A tryptophan in a loop, flanked by a proline and an isoleucine, is the most distinctive residue of this site on a bacterial peptidoglycan-binding protein. The design set against it is a helical minibinder of 78 residues. Nothing here is measured: structures and outcomes alike are computed predictions.

Target sequence: MDWRVAKALLTLKDQVNARAPRRSKASDGTIGDAAHASRSSDHNPWISDGRQGVVTAMDITHDPNGGCDANALAEAIRASKDKRVKYIIWNRRIASSAPKDGQPAWAWRPYSGRNPHNHHVHISVGTEKADYDSTAPWAI

Starting binder: MTKKELKEHFKYVAENPELLFEYLLKYGEENPEAFKAFVIFYQAYEQNGEYNVDELTEEDIEAVEFLYELVKEIKASQ

Co-folded model of the target and the binder:
């Protein structure tokens, strides 16, 4: 089966890379990356778009010394309330675009998954093509 | 369906991720509904924690039920 990353996430990655061209990518991840292939707990969901699997999640390495502070990136995306986002996981916290666990949409709440996400920020986008394949700029 | 039944089905699906992933790799081009259901389920799992069904949407519940039946079919074929 052939694979691609959702265009919304490629747009995000391109914007981050342009701002921080020397950033470490050691903890970046999508399906098919070396970091992904080595982790059994990797959660890289994808959907069919005809003949391709479309990856709807991406990890971006936390590298403040290289110009990519994942804490700032996560907060910029959360604060933008970008409609393409389903949820963001960073440093033992998760923010969802819908209300969850008695918290309003976009509120940070505790995340108890096995991977604390303290070496990268995880961004998941929605499952509708208009969201996952939108190339609109991210307000980062 | 009752909340208890939904929790049991959610747990059953959550306990078989390798079966579902292997099925999707082999048959996913022929079954795009299964792909979408898996993504919806996985996103619900990540957002709500293991076995937490209290805030599942109608769409989430449909995905859980679809995958519940699929896992049973895969296991019956083994």
């Amino acid at each position: 089966m052939d694979w691609r990353v959702a265009k919304a996430l490629l747009t995000l990655k391109d914007q981050v890379n342009a701002r921080a061209p020397r950033r470490s990518k050691a903890s970046d991840g999508t399906i098919g990356d070396a970091a992904h292939a080595s982790r059994s707990s990797d959660h890289n969901p994808w959907i069919s778009d005809g003949r391709q699997g479309v990856v709807t999640a991406m990890d971006i390495t936390h590298d403040p010394n290289g110009g990519c502070d994942a804490n700032a990136l996560a907060e910029a995306i959360r604060a933008s309330k970008d409609k393409r986002v389903k949820y963001i996981i960073w440093n033992r916290r998760i923010a969802s675009s819908a209300p969850k666990d008695g918290q309003p949409a976009w509120a940070w709440r505790p995340y108890s998954g096995r991977n604390p996400h303290n070496h990268h920020v995880h961004i998941s986008v929605g499952t509708e093509k208009a969201d996952y394949d939108s190339t609109a700029p991210w307000a980062i | 369906m009752t909340k208890k039944e939904l929790k049991e089905h959610f747990k059953y699906v959550a306990e078989n991720p390798e079966l579902l992933f292997e099925y999707l790799l082999k048959y996913g081009e022929e079954n795009p509904e299964a792909f979408k259901a898996f993504v919806i389920f996985y996103q619900a799992y990540e957002q709500n924690g293991e076995y937490n069904v209290d805030e599942l949407t109608e769409e989430d519940i449909e995905a859980v039920e679809f995958l519940y039946e699929l896992v049973k079919e895969i296991k019956a074929s083994q």

Each variant is made from the best design so far, called the parent, and is compared with it. All mutations are in the binder.

## Glu55 to Arg

Mutating Glu55 to Arg, in a binder loop, is predicted to be deleterious. The mutation reverses a charge and lengthens the side chain, but neither the starting design nor the variant has a reliable position on the target, so no contact accounts for the result. The starting design remains the parent.

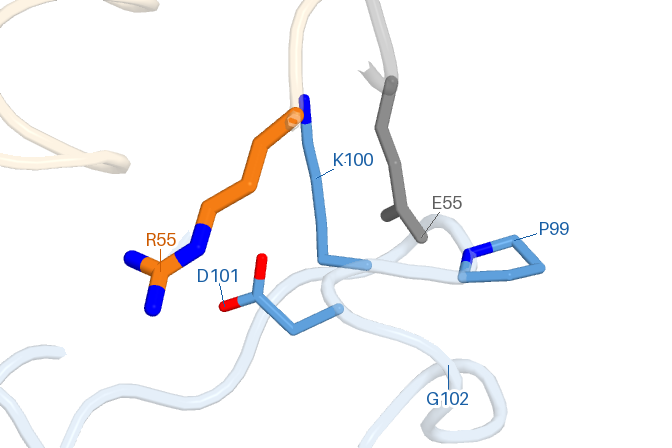
Glu55 to Arg near target Pro99, Lys100 and Asp101, with the old side chain in gray, the new one in orange and target residues in blue. These views use one predicted model apiece and draw its polar contacts as dashes; the description keeps to bonds found in a majority of the models.

## Gln47 to Trp

Gln47 to Trp, in helix 3, is also predicted to be deleterious. A large aromatic ring offers more surface to bury than a flexible amide, yet the binder's placement stays uncertain. The mutation is dropped.

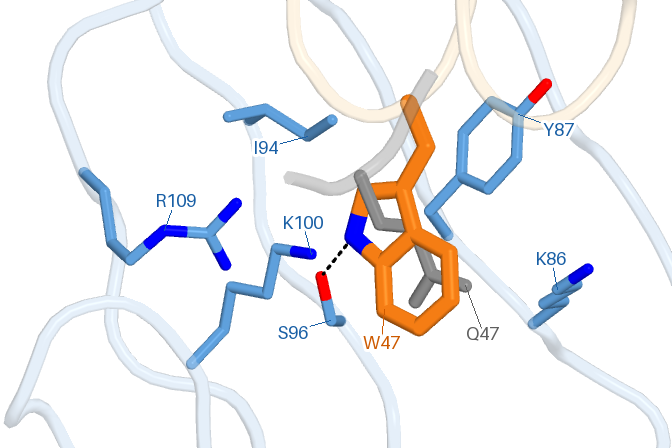
Gln47 to Trp, with target Lys86, Tyr87, Ser96, Lys100 and Arg109.

## Phe21 to Tyr, Gln43 to Met

Together, Phe21 to Tyr in helix 2 and Gln43 to Met in helix 3 are predicted to be damaging. One adds a hydroxyl to a ring, and the other trades an amide for a nonpolar thioether. There are no dependable contacts to compare, and the parent is unchanged.

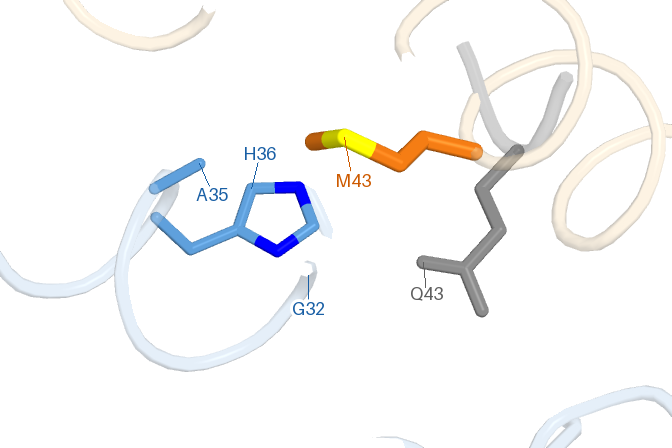
Gln43 to Met near target Gly32, Ala35 and His36, with the parent overlaid on the variant's pose.

## Phe35 to Lys, Gln47 to Thr

The variant carrying Phe35 to Lys and Gln47 to Thr, both in helix 3, is predicted to be deleterious. Lysine puts a charge where a ring was, and the branched threonine generally suits a helix less well than glutamine. With the docking still unresolved, neither can be singled out, and neither is kept.

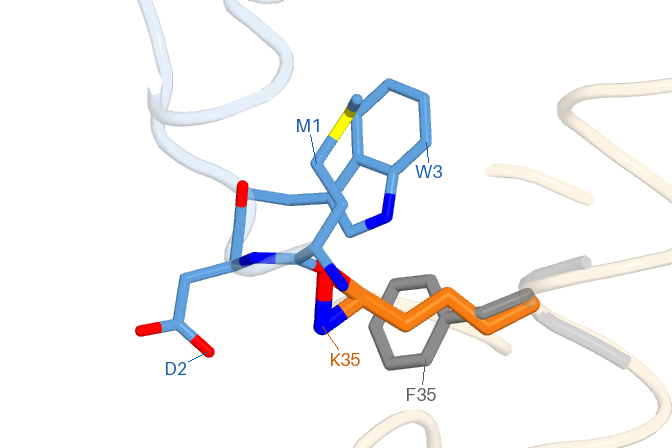
Phe35 to Lys near target Met1, Asp2 and Trp3, with the parent overlaid on the variant's pose.

## Phe21 to Met, Gly28 to Trp, Asn52 to Lys

Combining Phe21 to Met and Gly28 to Trp in helix 2 with Asn52 to Lys in a loop is predicted to be damaging. Aromatic bulk moves along the helix and the loop gains a positive charge. No trustworthy arrangement on the target emerges, so the cause is unclear, and the parent stays.

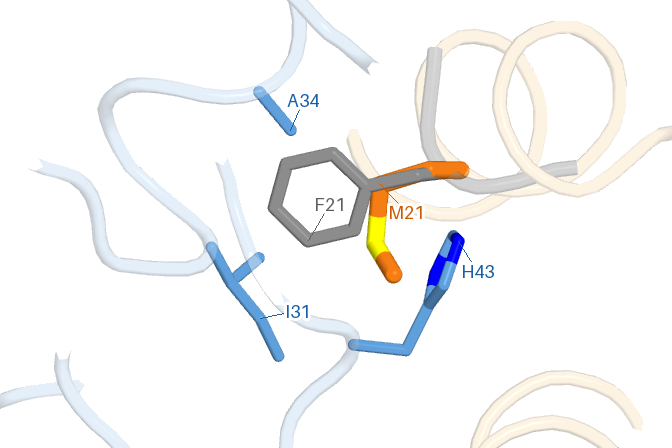
Phe21 to Met near target Ile31, Ala34 and His43, with the parent overlaid on the variant's pose.

## Gln43 to Leu, Asn48 to Gln

Gln43 to Leu in helix 3, paired with Asn48 to Gln in the following loop, is predicted to be deleterious. Leucine gives up side-chain hydrogen bonding, while glutamine extends an amide by one carbon. Both complexes are too uncertain to explain the difference, and the pair is discarded.

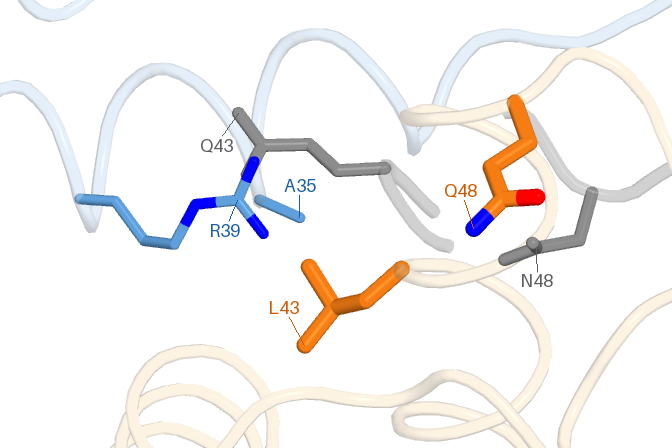
Gln43 to Leu and Asn48 to Gln near target Ala35 and Arg39, with the parent overlaid on the variant's pose.

## Val39 to Phe

In helix 3, Val39 to Phe is predicted to be damaging. The position stays hydrophobic but becomes much larger, and the binder still finds no definite place on the target. Valine is retained.

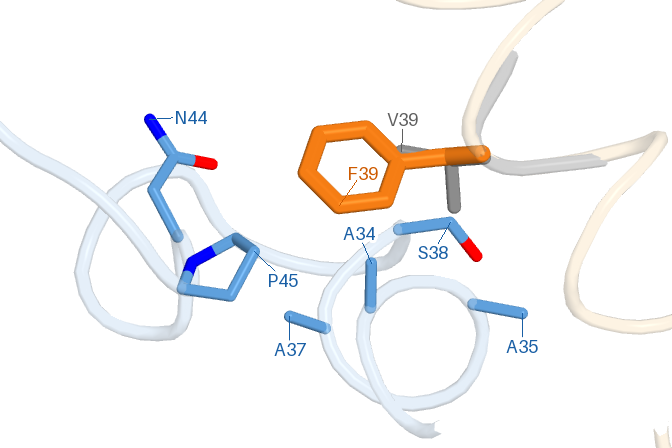
Val39 to Phe near target Ala37, Ser38, Asn44 and Pro45, with the parent overlaid on the variant's pose.

## Gln47 to Glu, Gly49 to Ser

Gln47 to Glu at the end of helix 3, with Gly49 to Ser in the loop beyond, is predicted to be beneficial. Unlike its parent, this variant has a well-defined position on the target. Binder Glu47 forms a salt bridge with target Lys86, lies against target Tyr87 and Lys100, and makes a hydrogen bond to target Ser96 and a backbone hydrogen bond to target Arg109. Binder Ser49 only grazes target Asp101.

Glutamate has nearly the shape of glutamine but carries a negative charge, a natural match for a patch lined with lysines. The contacts suggest that it matters more than the serine, although the two are not tested apart. This variant becomes the parent.

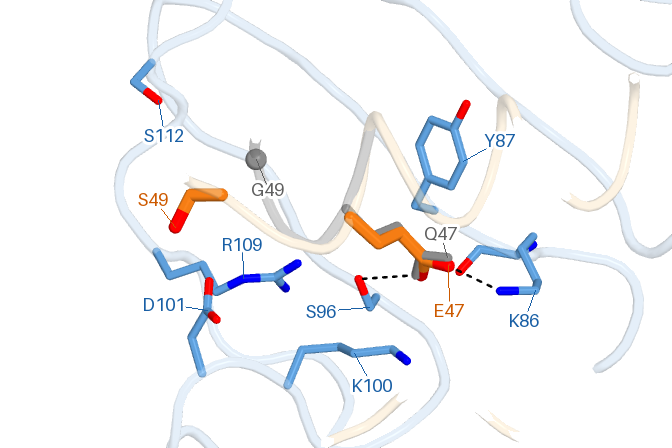
Gln47 to Glu and Gly49 to Ser, with target Lys86, Tyr87, Ser96, Lys100, Asp101 and Arg109.

## Glu29 to Tyr, Val39 to Thr, Glu46 to Arg

Glu29 to Tyr in helix 2, with Val39 to Thr and Glu46 to Arg in helix 3, is predicted to be strongly deleterious. In the parent, Glu29 rests against target Met1, and Val39 nestles against target Pro45, Trp46 and Ile47. Binder Glu46 contacts target Tyr87 and Tyr111 and hydrogen bonds to the latter, though it also lies near the like charge of target Asp42.

The variant can no longer be placed reliably. Arginine might relieve the repulsion, but it cannot accept a hydrogen bond as glutamate does, and threonine brings a hydroxyl into a nonpolar contact. Any of the three mutations could contribute, and none is kept.

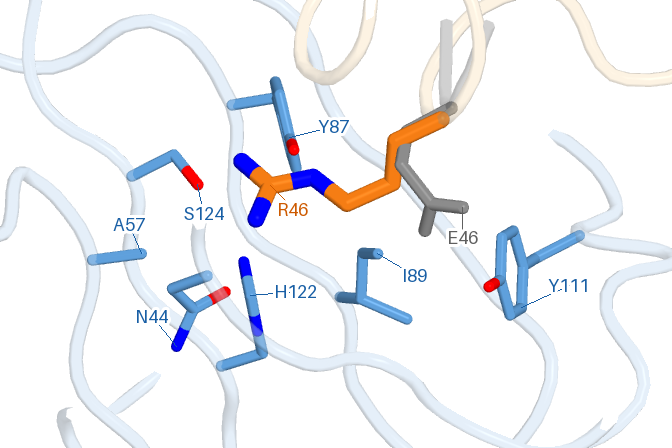
Glu46 to Arg near target Asn44, Tyr87, Ile89 and Tyr111, with the variant overlaid on the parent's pose.

## Leu25 to Phe, Glu47 to Ile

The pairing of Leu25 to Phe in helix 2 with Glu47 to Ile is predicted to be severely damaging. The parent's Leu25 sits against target Trp46, and its Glu47 bonds with target Lys86 and Ser96, whereas the variant has no settled docking. Isoleucine can make neither a salt bridge nor a side-chain hydrogen bond, which is a plausible cause, though phenylalanine may also crowd the tryptophan. The parent stands.

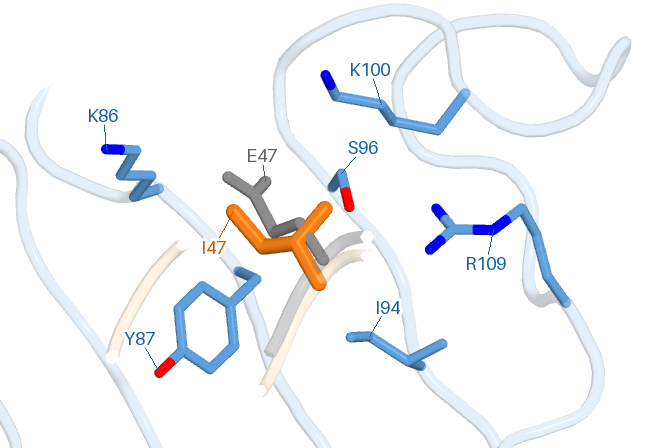
Glu47 to Ile, with target Lys86, Tyr87, Ser96, Lys100 and Arg109.

## Lys7 to Arg, Phe35 to Pro, Asp60 to Glu

Lys7 to Arg in helix 1, Phe35 to Pro in helix 3 and Asp60 to Glu in helix 4 are together predicted to be highly advantageous. Binder position 7 has no lasting contact with the target in either form. Phe35 touches target Met1, Trp46 and Ser48, while Pro35 keeps only Trp46. Asp60 has no steady partner on the target, but Glu60, one carbon longer, forms salt bridges with target Lys86 and Lys100. Binder Val39 also gains a contact with target Thr127.

The longer acid probably helps by reaching the lysines. Proline, which fits the first turn of a helix, may also let helix 3 settle better against the target. The credit cannot be divided, and all three mutations pass into the new parent.

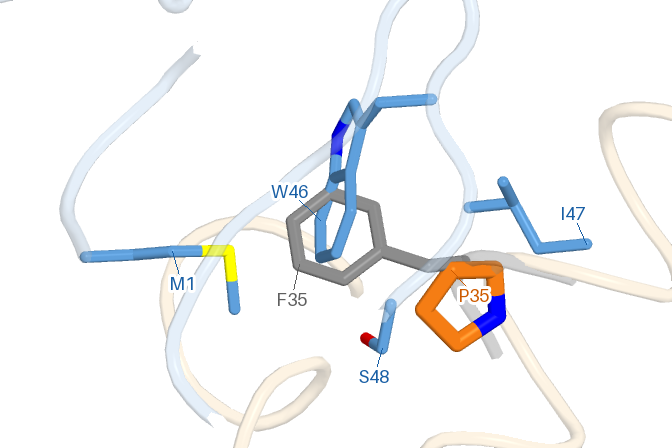
Phe35 to Pro, with target Met1, Trp46, Ile47 and Ser48.

## Leu25 to Glu, Pro35 to Tyr

Mutating Leu25 to Glu and Pro35 to Tyr is predicted to be strongly deleterious. In this parent Leu25 brushes target Trp3, while Glu25 holds no consistent contact. Tyr35 reaches target Met1 as well as Trp46, but binder Phe38 loses its contact with target Pro45.

Like the earlier phenylalanine, tyrosine at binder position 35 touches more of the target yet belongs to a poorer design. The ring may displace neighboring packing, and a charge at binder position 25 may be ill suited to the nearby tryptophans. Both mutations are dropped.

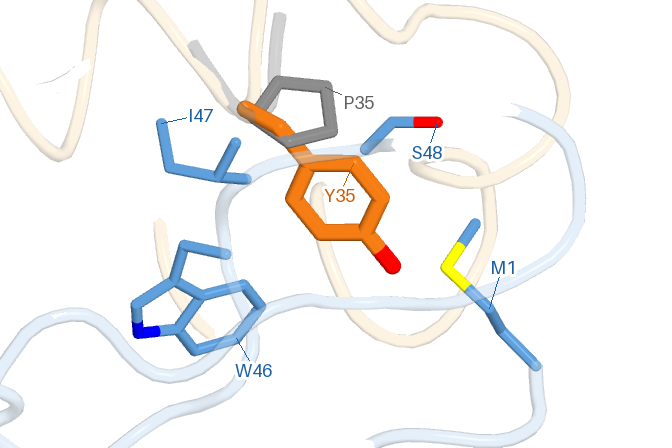
Pro35 to Tyr, with target Met1, Trp46, Ile47 and Ser48.

## Phe38 to Arg

On its own, Phe38 to Arg in helix 3 is predicted to be deleterious. The phenyl ring lies against target Pro45, whereas arginine hydrogen bonds to the backbone of target Asn44. Elsewhere, binder Tyr42 shifts from target Pro45 to target Ser40, binder Glu18 picks up target Ser38, and binder Glu29 loses target Met1.

Aromatic rings pair well with proline, and the new contacts apparently do not repay the loss of that packing. Phenylalanine stays.

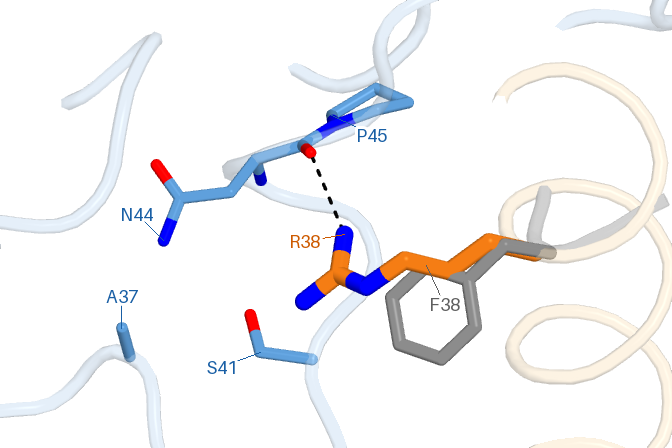
Phe38 to Arg, with target Ala37, Ser41, Asn44 and Pro45.

## Ile40 to Asn

Ile40 to Asn, also in helix 3, is predicted to be severely damaging. Isoleucine makes only glancing contact with target Thr127, and asparagine forms a hydrogen bond to it, so the contacts do not explain a loss this large. Asparagine is a poor helix former and costly to bury, and the isoleucine may support the binder's own fold. The parent is kept.

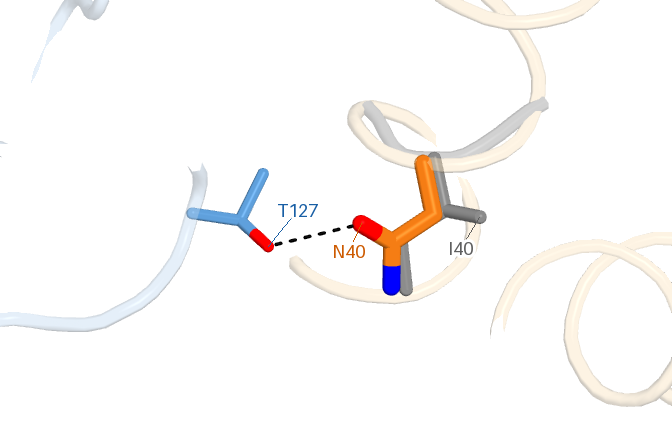
Ile40 to Asn, with target Thr127.

## Val39 to Ile, Glu47 to Ala

The variant with Val39 to Ile and Glu47 to Ala is predicted to be strongly deleterious. The parent's Val39 fits among target Pro45, Trp46, Ile47 and Thr127, and its Glu47 engages the patch around target Lys86. After the mutations, the binder's position becomes uncertain.

As with isoleucine at binder position 47, losing the carboxylate coincides with losing a defined complex. However, the extra carbon at binder position 39 could also overfill a snug contact. Neither mutation is carried forward.

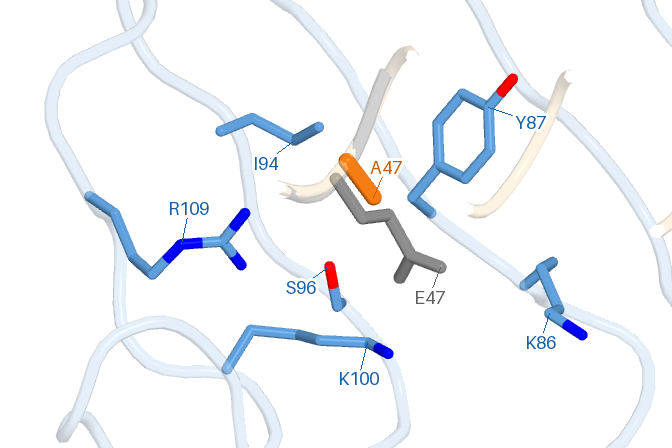
Glu47 to Ala, with target Lys86, Tyr87, Ser96, Lys100 and Arg109.

## Glu18 to Pro

Near the start of helix 2, Glu18 to Pro is predicted to be beneficial. Neither side chain has a persistent contact with the target, and binder Lys36 loses its contact with target Ile47, so the interface offers no direct explanation. Proline may stiffen the beginning of the helix. The mutation is kept.

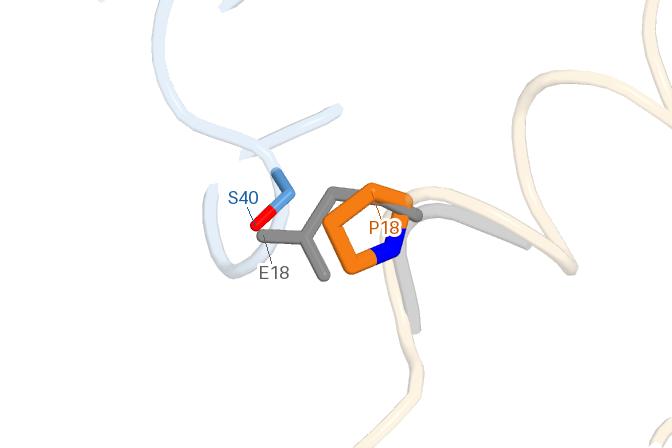
Glu18 to Pro, with target Ser40.

## The resulting design

The Glu18 to Pro variant is the best overall, and it also carries Lys7 to Arg, Phe35 to Pro, Gln47 to Glu, Gly49 to Ser and Asp60 to Glu. The set is predicted to be highly advantageous relative to the start, and the interface is modelled with confidence.

Final binder: MTKKELREHFKYVAENPPLLFEYLLKYGEENPEAPKAFVIFYQAYEENSEYNVDELTEEEIEAVEFLYELVKEIKASQ

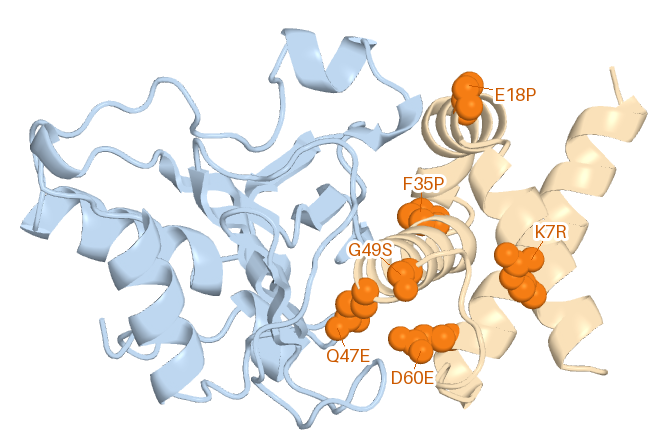
The whole final complex, with the target in pale blue, the binder in pale orange and the side chains that differ from the start as orange spheres.

## What this target wants

The predictions favor a binder whose helix 3 spans a nonpolar patch and a basic one. On the nonpolar side, target Trp46 is covered by binder Leu24, Leu25, Pro35 and Val39, and target Pro45 by binder Phe38, Val39 and Tyr42. The preferred binder has compact side chains at positions 35 and 39, an aromatic ring at 38 and a hydrophobic residue at 40, beside target Thr127. Positions 38 and 40 have the most direct support, each from a single mutation in a defined complex.

On the basic side, the predictions favor glutamates at binder positions 47 and 60, both paired with target Lys86 in the final model, though each arrives alongside other mutations. Between the patches, binder Gln43 and Glu46 lie against target Tyr87 and hydrogen bond to the backbone of target Val125 and to target Tyr111, respectively. Further salt bridges join binder Glu29 to target Arg51 and binder Lys36 to target Glu128. Acids are not matched everywhere, since binder Glu55 and Glu59 sit near target Asp101 and Glu128.

In the binder, the predictions argue against arginine at 38 and asparagine at 40, even though each gains a hydrogen bond. Less directly, they argue against removing the carboxylate at 47, placing a large aromatic ring at 35, or making 25 or 39 bulkier or more polar.